A tyrosine in a loop of 7,8-dihydroneopterin aldolase, flanked by a valine and an aspartate, is the landmark of the site explored here. The enzyme comes from an Oscillospiraceae bacterium, and the design facing it is a helical minibinder of 68 residues. All structures and outcomes below are computer predictions, not measurements.

Target: MEECETMTSDRIIIKGLEIFAHHGVLPEEKRDGQYFYLDIELSVDLSAASVSDELGDTINYDEVCRIAGEVMTASVYDLIEKAAGEVCTALLKAFPTVEQVDLTLRKPSAPVCRKVDYAAVRLVRGRI

Starting binder: GRGSSSPEFRRILDEWKRLAEEYAAEGNKIAEKQPYVLDYIEENPENYTVDELRFMLNFSREQIEAEQ

Predicted complex (target, then binder):
């Protein structure tokens, strides 16, 4: 109850962040790499920045993209669940004022036995 | 800039390779996969800055140590 009452509805939104990375279970995926896409929504109180017009009162979305990209490219995981989890963890660590990360990681070239537009995972992570 | 010609860029990359090799020899599953990204960086060094590479090394070290 109290957590729901205190979490802001304000969001910083990043859609379609394109990142080249090597996640996947197949050896050719790890060797060759592919493009992944992140959709990121950060729950953060924007009331101060919306009044003050001060950059210091908000989250720099360019920095969000840089950290997400660096985490995605610094490691090779088998599962996009793991990659997405690590990005969420890194964003919560880097931006103490963020209450929640809502993140979708899309893999358009997922090697599945049927034709799909993409496979994806969506993670929602708060603090604690 | 031109990260591939920087002595610091080369030092960080060599340190990362050495770290990955040492822990991979001990069966560390994170370290065993690092050559894929390291080889890509080696082939595409102009796509990375020294600061980016330093972050990636530190992040990889943390991941490898957590896996131990």
């Amino acid at each position: 109850m109290e957590e729901c009452e205190t979490m802001t509805s304000d969001r910083i939104i990043i859609k379609g962040l394109e990142i080249f990375a090597h996640h996947g279970v197949l050896p050719e995926e790890k060797r060759d790499g592919q493009y992944f896409y992140l959709d990121i929504e950060l729950s953060v109180d924007l009331s101060a920045a919306s009044v003050s017009d001060e950059l210091g009162d908000t989250i720099n979305y360019d920095e969000v993209c840089r950290i997400a990209g660096e985490v995605m490219t610094a490691s090779v995981y088998d599962l996009i669940e793991k990659a997405a989890g690590e990005v969420c963890t890194a964003l919560l660590k880097a931006f103490p004022t963020v209450e929640q990360v809502d993140l979708t990681l899309r893999k358009p070239s997922a090697p599945v036995c049927r034709k799909v537009d993409y496979a994806a995972v969506r993670l929602v992570r708060g603090r604690i | 800039g031109r990260g591939s010609s920087s002595p610091e860029f080369r030092r960080i990359l060599d340190e990362w390779k050495r770290l990955a090799e040492e822990y991979a020899a001990e069966g560390n599953k994170i370290a065993e996969k690092q050559p894929y990204v390291l080889d890509y960086i080696e082939e595409n060094p102009e796509n990375y800055t020294v600061d980016e590479l330093r972050f990636m090394l530190n992040f990889s070290r943390e991941q490898i140590e957590a896996e131990q």

From the binder's second helix, Ile30 rests on the target's Tyr77, and Lys33, Tyr36, Val37 and Tyr40 line the interface. Its third helix runs along the target from Glu70 to Ala74. Each trial modifies the parent, the best design so far. Swapped residues are always the binder's, and the partners they touch are the target's.

Our calculations indicate that Lys33 to Leu, Glu52 to Lys and Gln63 to Ala together disfavor complex formation. The variant has no reliable placement on the target. Lys52 could relieve a like-charge pairing with Glu70, but Leu33 cannot keep the salt bridge to Asp78, nor Ala63 the hydrogen bonds to Tyr77 and Glu86.

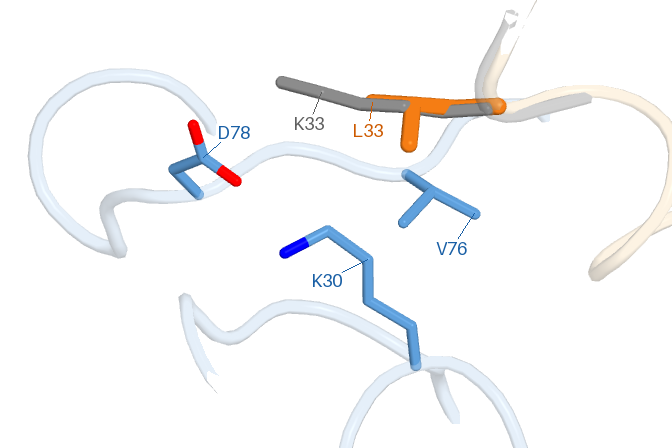
Lys33 to Leu, overlaid on the parent's pose near Lys30, Val76 and Asp78, with the old side chain gray, the new one orange and target residues blue. Only one of the repeated predictions is pictured each time, with dashes for its possible hydrogen bonds; the discussion ignores those that don't recur across predictions.

When you put Tyr36 to Trp, Tyr40 to Gln and Gln63 to Leu into the binder, predicted affinity falls sharply, and the pose becomes uncertain. Tyr36 lies against Lys30 and Arg31, and Tyr40 against Phe20 and His22. Extra bulk at 36, the missing ring at 40 or the lost hydrogen bonding at 63 could each contribute.

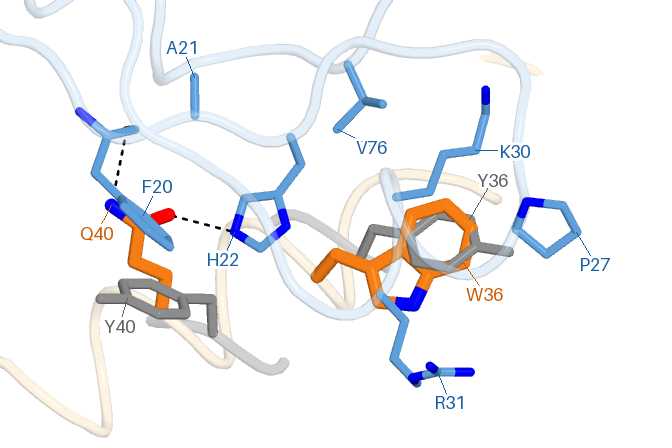
Tyr36 to Trp and Tyr40 to Gln, near Phe20, His22, Lys30 and Arg31.

When Trp16 to Tyr, Pro35 to Ala and Phe55 to Tyr enter the parent, modelled binding is greatly weakened, with no dependable pose. Trp16 only grazes Ala74 and Pro35 has no lasting partner, though both may shape the binder's fold. Phe55 sits on Glu70 and Val71, where an added hydroxyl may be hard to accommodate.

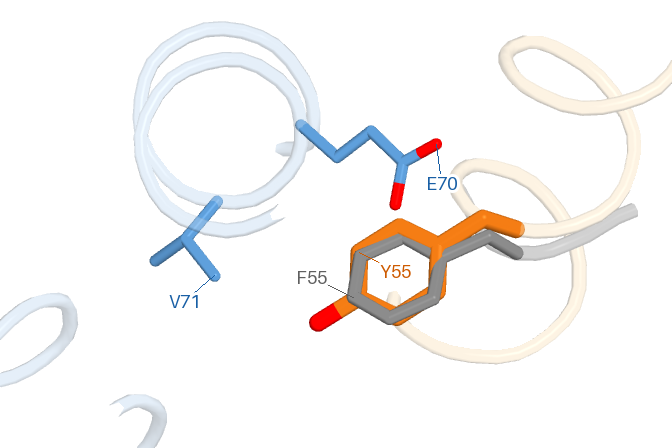
Phe55 to Tyr, beside Glu70 and Val71.

With Glu26 to Lys, Tyr40 to Trp and Glu52 to Gln, predicted binding is enhanced. The larger ring at 40 keeps Phe20 and His22 and also reaches Asp32. Gln52 removes the negative charge next to Glu70 and now hardly meets it, while position 26 stays out of contact. Broader packing and less repulsion are both plausible causes. All three swaps pass into the new parent.

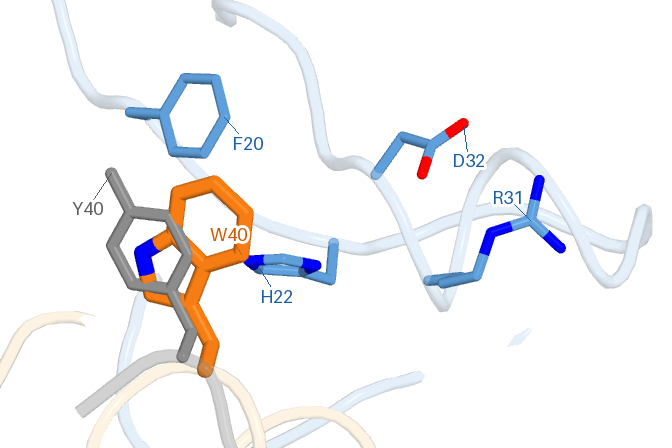
Tyr40 to Trp, among Phe20, His22, Arg31 and Asp32.

The calculations indicate that Gln52 to Trp alone strongly disfavors the complex. Glutamine's faint contact with Glu70 gives way to a variant with no settled pose, so this parent seems to accommodate the bulky ring poorly.

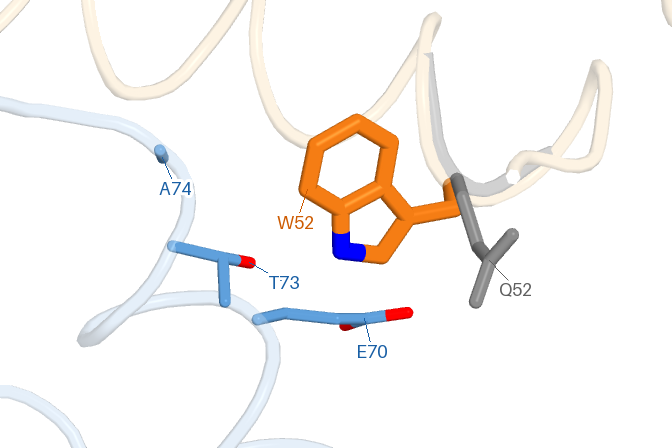
Gln52 to Trp, overlaid on the parent's pose near Glu70, Thr73 and Ala74.

Put in Asp51 to Glu, Gln52 to Trp and Glu67 to Gln, and expected affinity drops steeply. The pose is again unresolved. Neither Asp51 nor Glu67 has a steady partner, and changing them does not rescue the tryptophan.

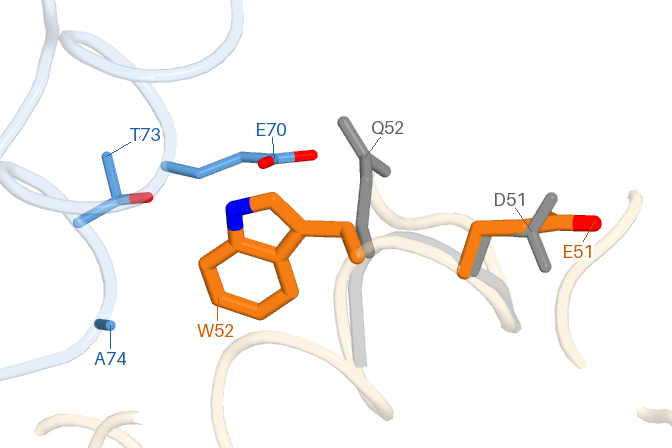
Gln52 to Trp and Asp51 to Glu, overlaid on the parent's pose near Glu70, Thr73 and Ala74.

When Phe55 to Met, Met56 to Trp and Glu62 to Leu are introduced, computed binding is much weaker, and no trustworthy complex emerges. These swaps take the ring off Glu70 and Val71, add bulk against Thr73 and Ala74, and remove Glu62's salt bridge to Lys93. Their effects cannot be separated.

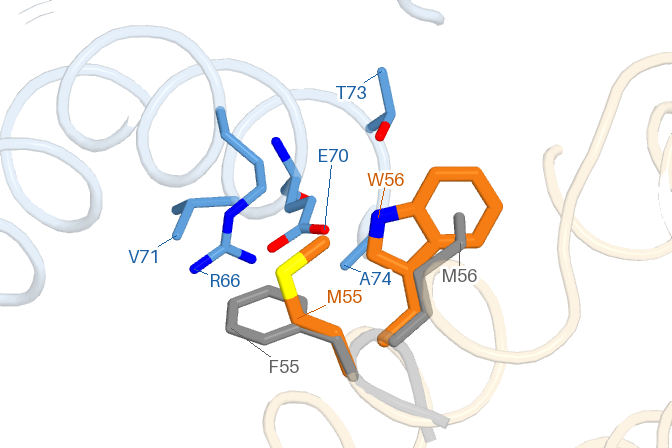
Phe55 to Met and Met56 to Trp, overlaid on the parent's pose near Glu70, Val71, Thr73 and Ala74.

With Gln34 to Ser, Tyr36 to Gln and Val37 to Glu, predicted binding is severely diminished, and the binder's placement is unclear. In the parent, Gln34 brushes Ser75, and Val37 skims Thr73, Ala74 and Val76. A charge on that uncharged patch may be costly, as may losing Tyr36's ring against Lys30 and Arg31.

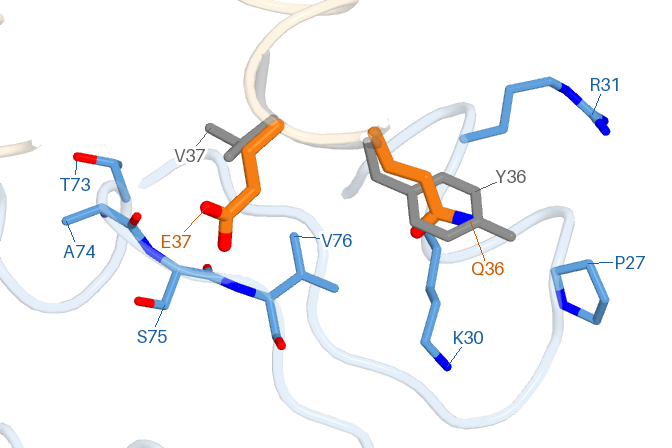
Tyr36 to Gln and Val37 to Glu, overlaid on the parent's pose near Lys30, Arg31, Ala74 and Val76.

Our calculations indicate that Val37 to Leu strongly favors complex formation. Leucine extends one carbon further and settles on Ala74 and Ser75, apparently filling space that valine leaves open. Elsewhere in the binder, Phe55 gains Ala74 while Met56 lets go of Thr73. Leu37 is carried forward.

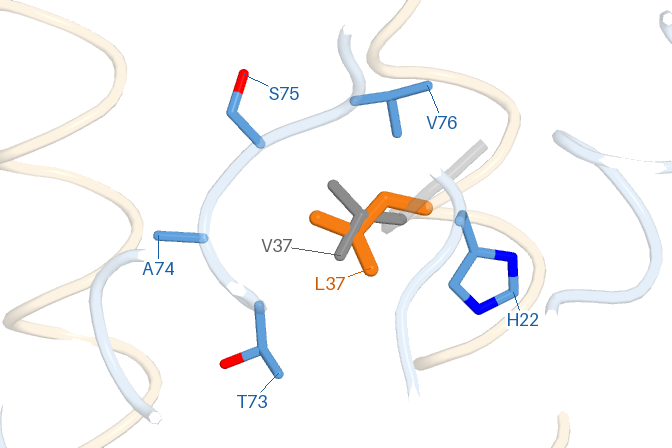
Val37 to Leu, beside Ala74, Ser75 and Val76.

When you combine Lys33 to His, Leu37 to Tyr and Phe55 to Tyr, predicted affinity falls a long way, leaving no credible pose. Histidine is shorter than lysine and mostly uncharged, a poor substitute opposite Asp78. The tyrosines may also crowd the surface around Ala74, which Leu37 and Phe55 both touch.

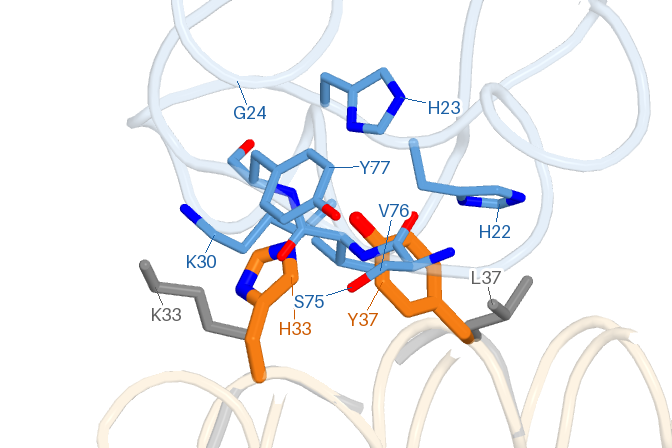
Leu37 to Tyr and Lys33 to His, overlaid on the parent's pose near His22, Lys30, Ser75 and Val76.

When Phe59 to Leu enters the parent, modelled binding is weakened. Leucine keeps Val71 and Ala74 and adds Glu70, and the binder's Gln34 and Gln63 gain hydrogen bonds. However, its Leu37 loses Ser75, and its Phe55 and Met56 both lose Ala74. The ring seems to support its neighbors' packing in a way that the new hydrogen bonds do not repay.

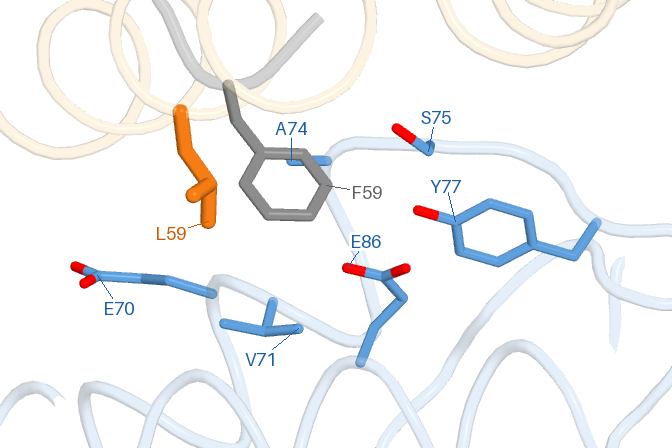
Phe59 to Leu, near Glu70, Val71 and Ala74.

With Trp16 to Ile, Gln52 to Trp and Leu57 to Lys, predicted binding is enhanced. Where Gln52 has no steady contact, Trp52 lies on Thr73 and Ala74 and hydrogen-bonds to Thr73. Ile16 gives up a marginal contact with Ala74, and position 57 has no lasting partner before or after. Why does Trp52 fit here when it failed earlier? Leu37 or the accompanying swaps may make room, but no trial isolates the cause. All three join the parent.

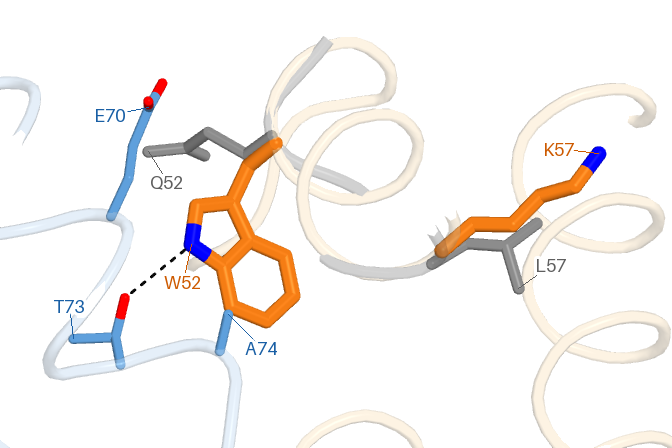
Gln52 to Trp and Leu57 to Lys, with Glu70, Thr73 and Ala74.

The calculations indicate that Phe55 to Met strongly disfavors the complex. Methionine retains Glu70 and Ala74 but loses Val71. The binder's Trp52 also loses its hydrogen bond to Thr73, although its Lys33 packs closer to Asp78. The rigid ring probably both covers Val71 and steadies the nearby tryptophan.

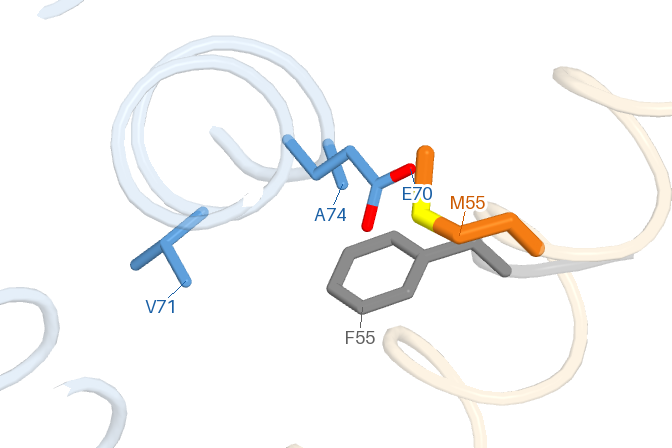
Phe55 to Met, against Glu70, Val71 and Ala74.

Put in Lys33 to Glu, Leu37 to Gln and Trp40 to Arg, and expected affinity drops heavily, with no convincing pose. Glu33 would confront Asp78 with a like charge. Polar side chains also replace the leucine on Ala74 and Ser75 and the broad ring on Phe20, His22 and Asp32.

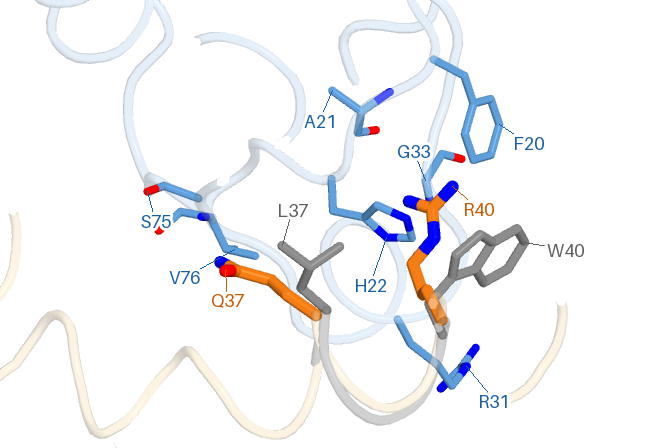
Trp40 to Arg and Leu37 to Gln, overlaid on the parent's pose near Phe20, His22, Ser75 and Val76.

When Leu37 to Ile is introduced, computed binding is weakened. Isoleucine touches Val76 instead of Ala74 and Ser75. It matches leucine in size but, like valine, branches next to the backbone, so shape appears to matter here beyond hydrophobicity.

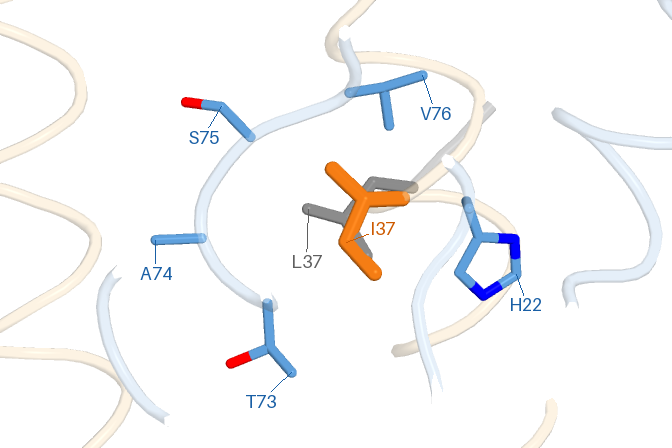
Leu37 to Ile, beside Ala74, Ser75 and Val76.

With Phe55 to Trp, Phe59 to Lys and Ser60 to Gly, predicted binding is greatly diminished, and the pose is in doubt. Both phenylalanines cover Val71 and Ala74, where tryptophan may be too large and lysine would bring a charge. Ser60 scarcely reaches Ala74, but glycine could loosen the binder's helix.

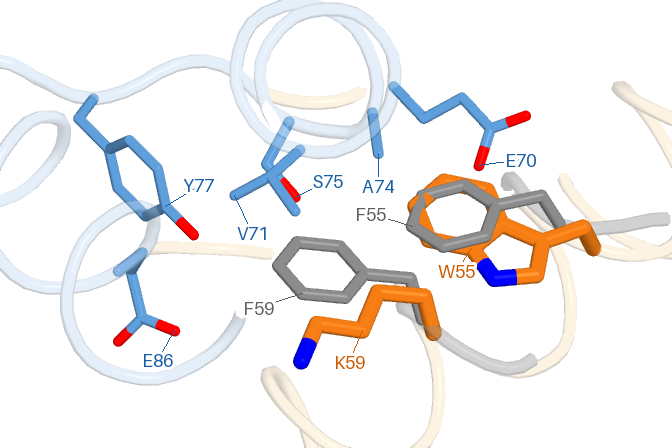
Phe55 to Trp and Phe59 to Lys, overlaid on the parent's pose near Glu70, Val71 and Ala74.

The best design overall carries Ile16, Lys26, Leu37, Trp40, Trp52 and Lys57. It is predicted to bind far better than the starting design, with a confidently modelled interface.

Final binder: GRGSSSPEFRRILDEIKRLAEEYAAKGNKIAEKQPYLLDWIEENPENYTVDWLRFMKNFSREQIEAEQ

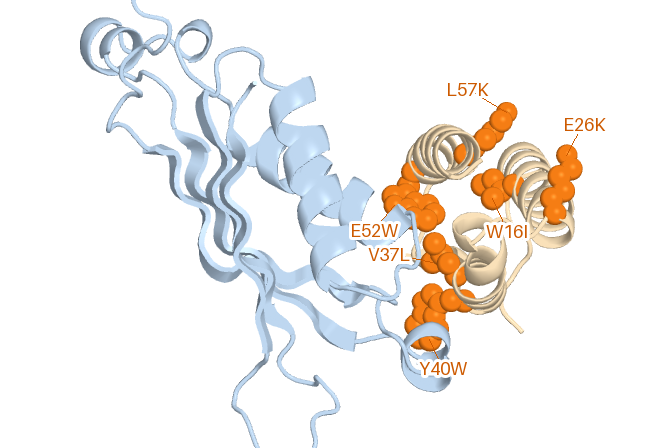
The final complex, with the target pale blue, the binder pale orange and side chains that differ from the start as orange spheres.

For this target, the predictions favor close nonpolar packing around its Val71, Ala74 and Ser75. Single swaps give the clearest evidence: the binder does best with leucine at 37, rather than valine or isoleucine, and with phenylalanine at both 55 and 59. Tryptophans at 40, against Phe20 and His22, and at 52, against Thr73, belong to improved designs, but both arrive with other swaps, and Trp52 depends on its background.

Around this core, the favored binder keeps Ile30 on Tyr77, Tyr36 on Lys30 and Arg31, and Met56 on Ala74. Lys33 supplies a positive charge for Asp78, and Gln63 supplies hydrogen bonds to Tyr77 and Glu86. These residues are changed only in groups or not at all, so their individual worth is less certain. The predictions argue against trading the rings at 55 and 59 for aliphatic side chains and, more tentatively, against polar residues in the core or acidic ones facing Glu70 and Asp78.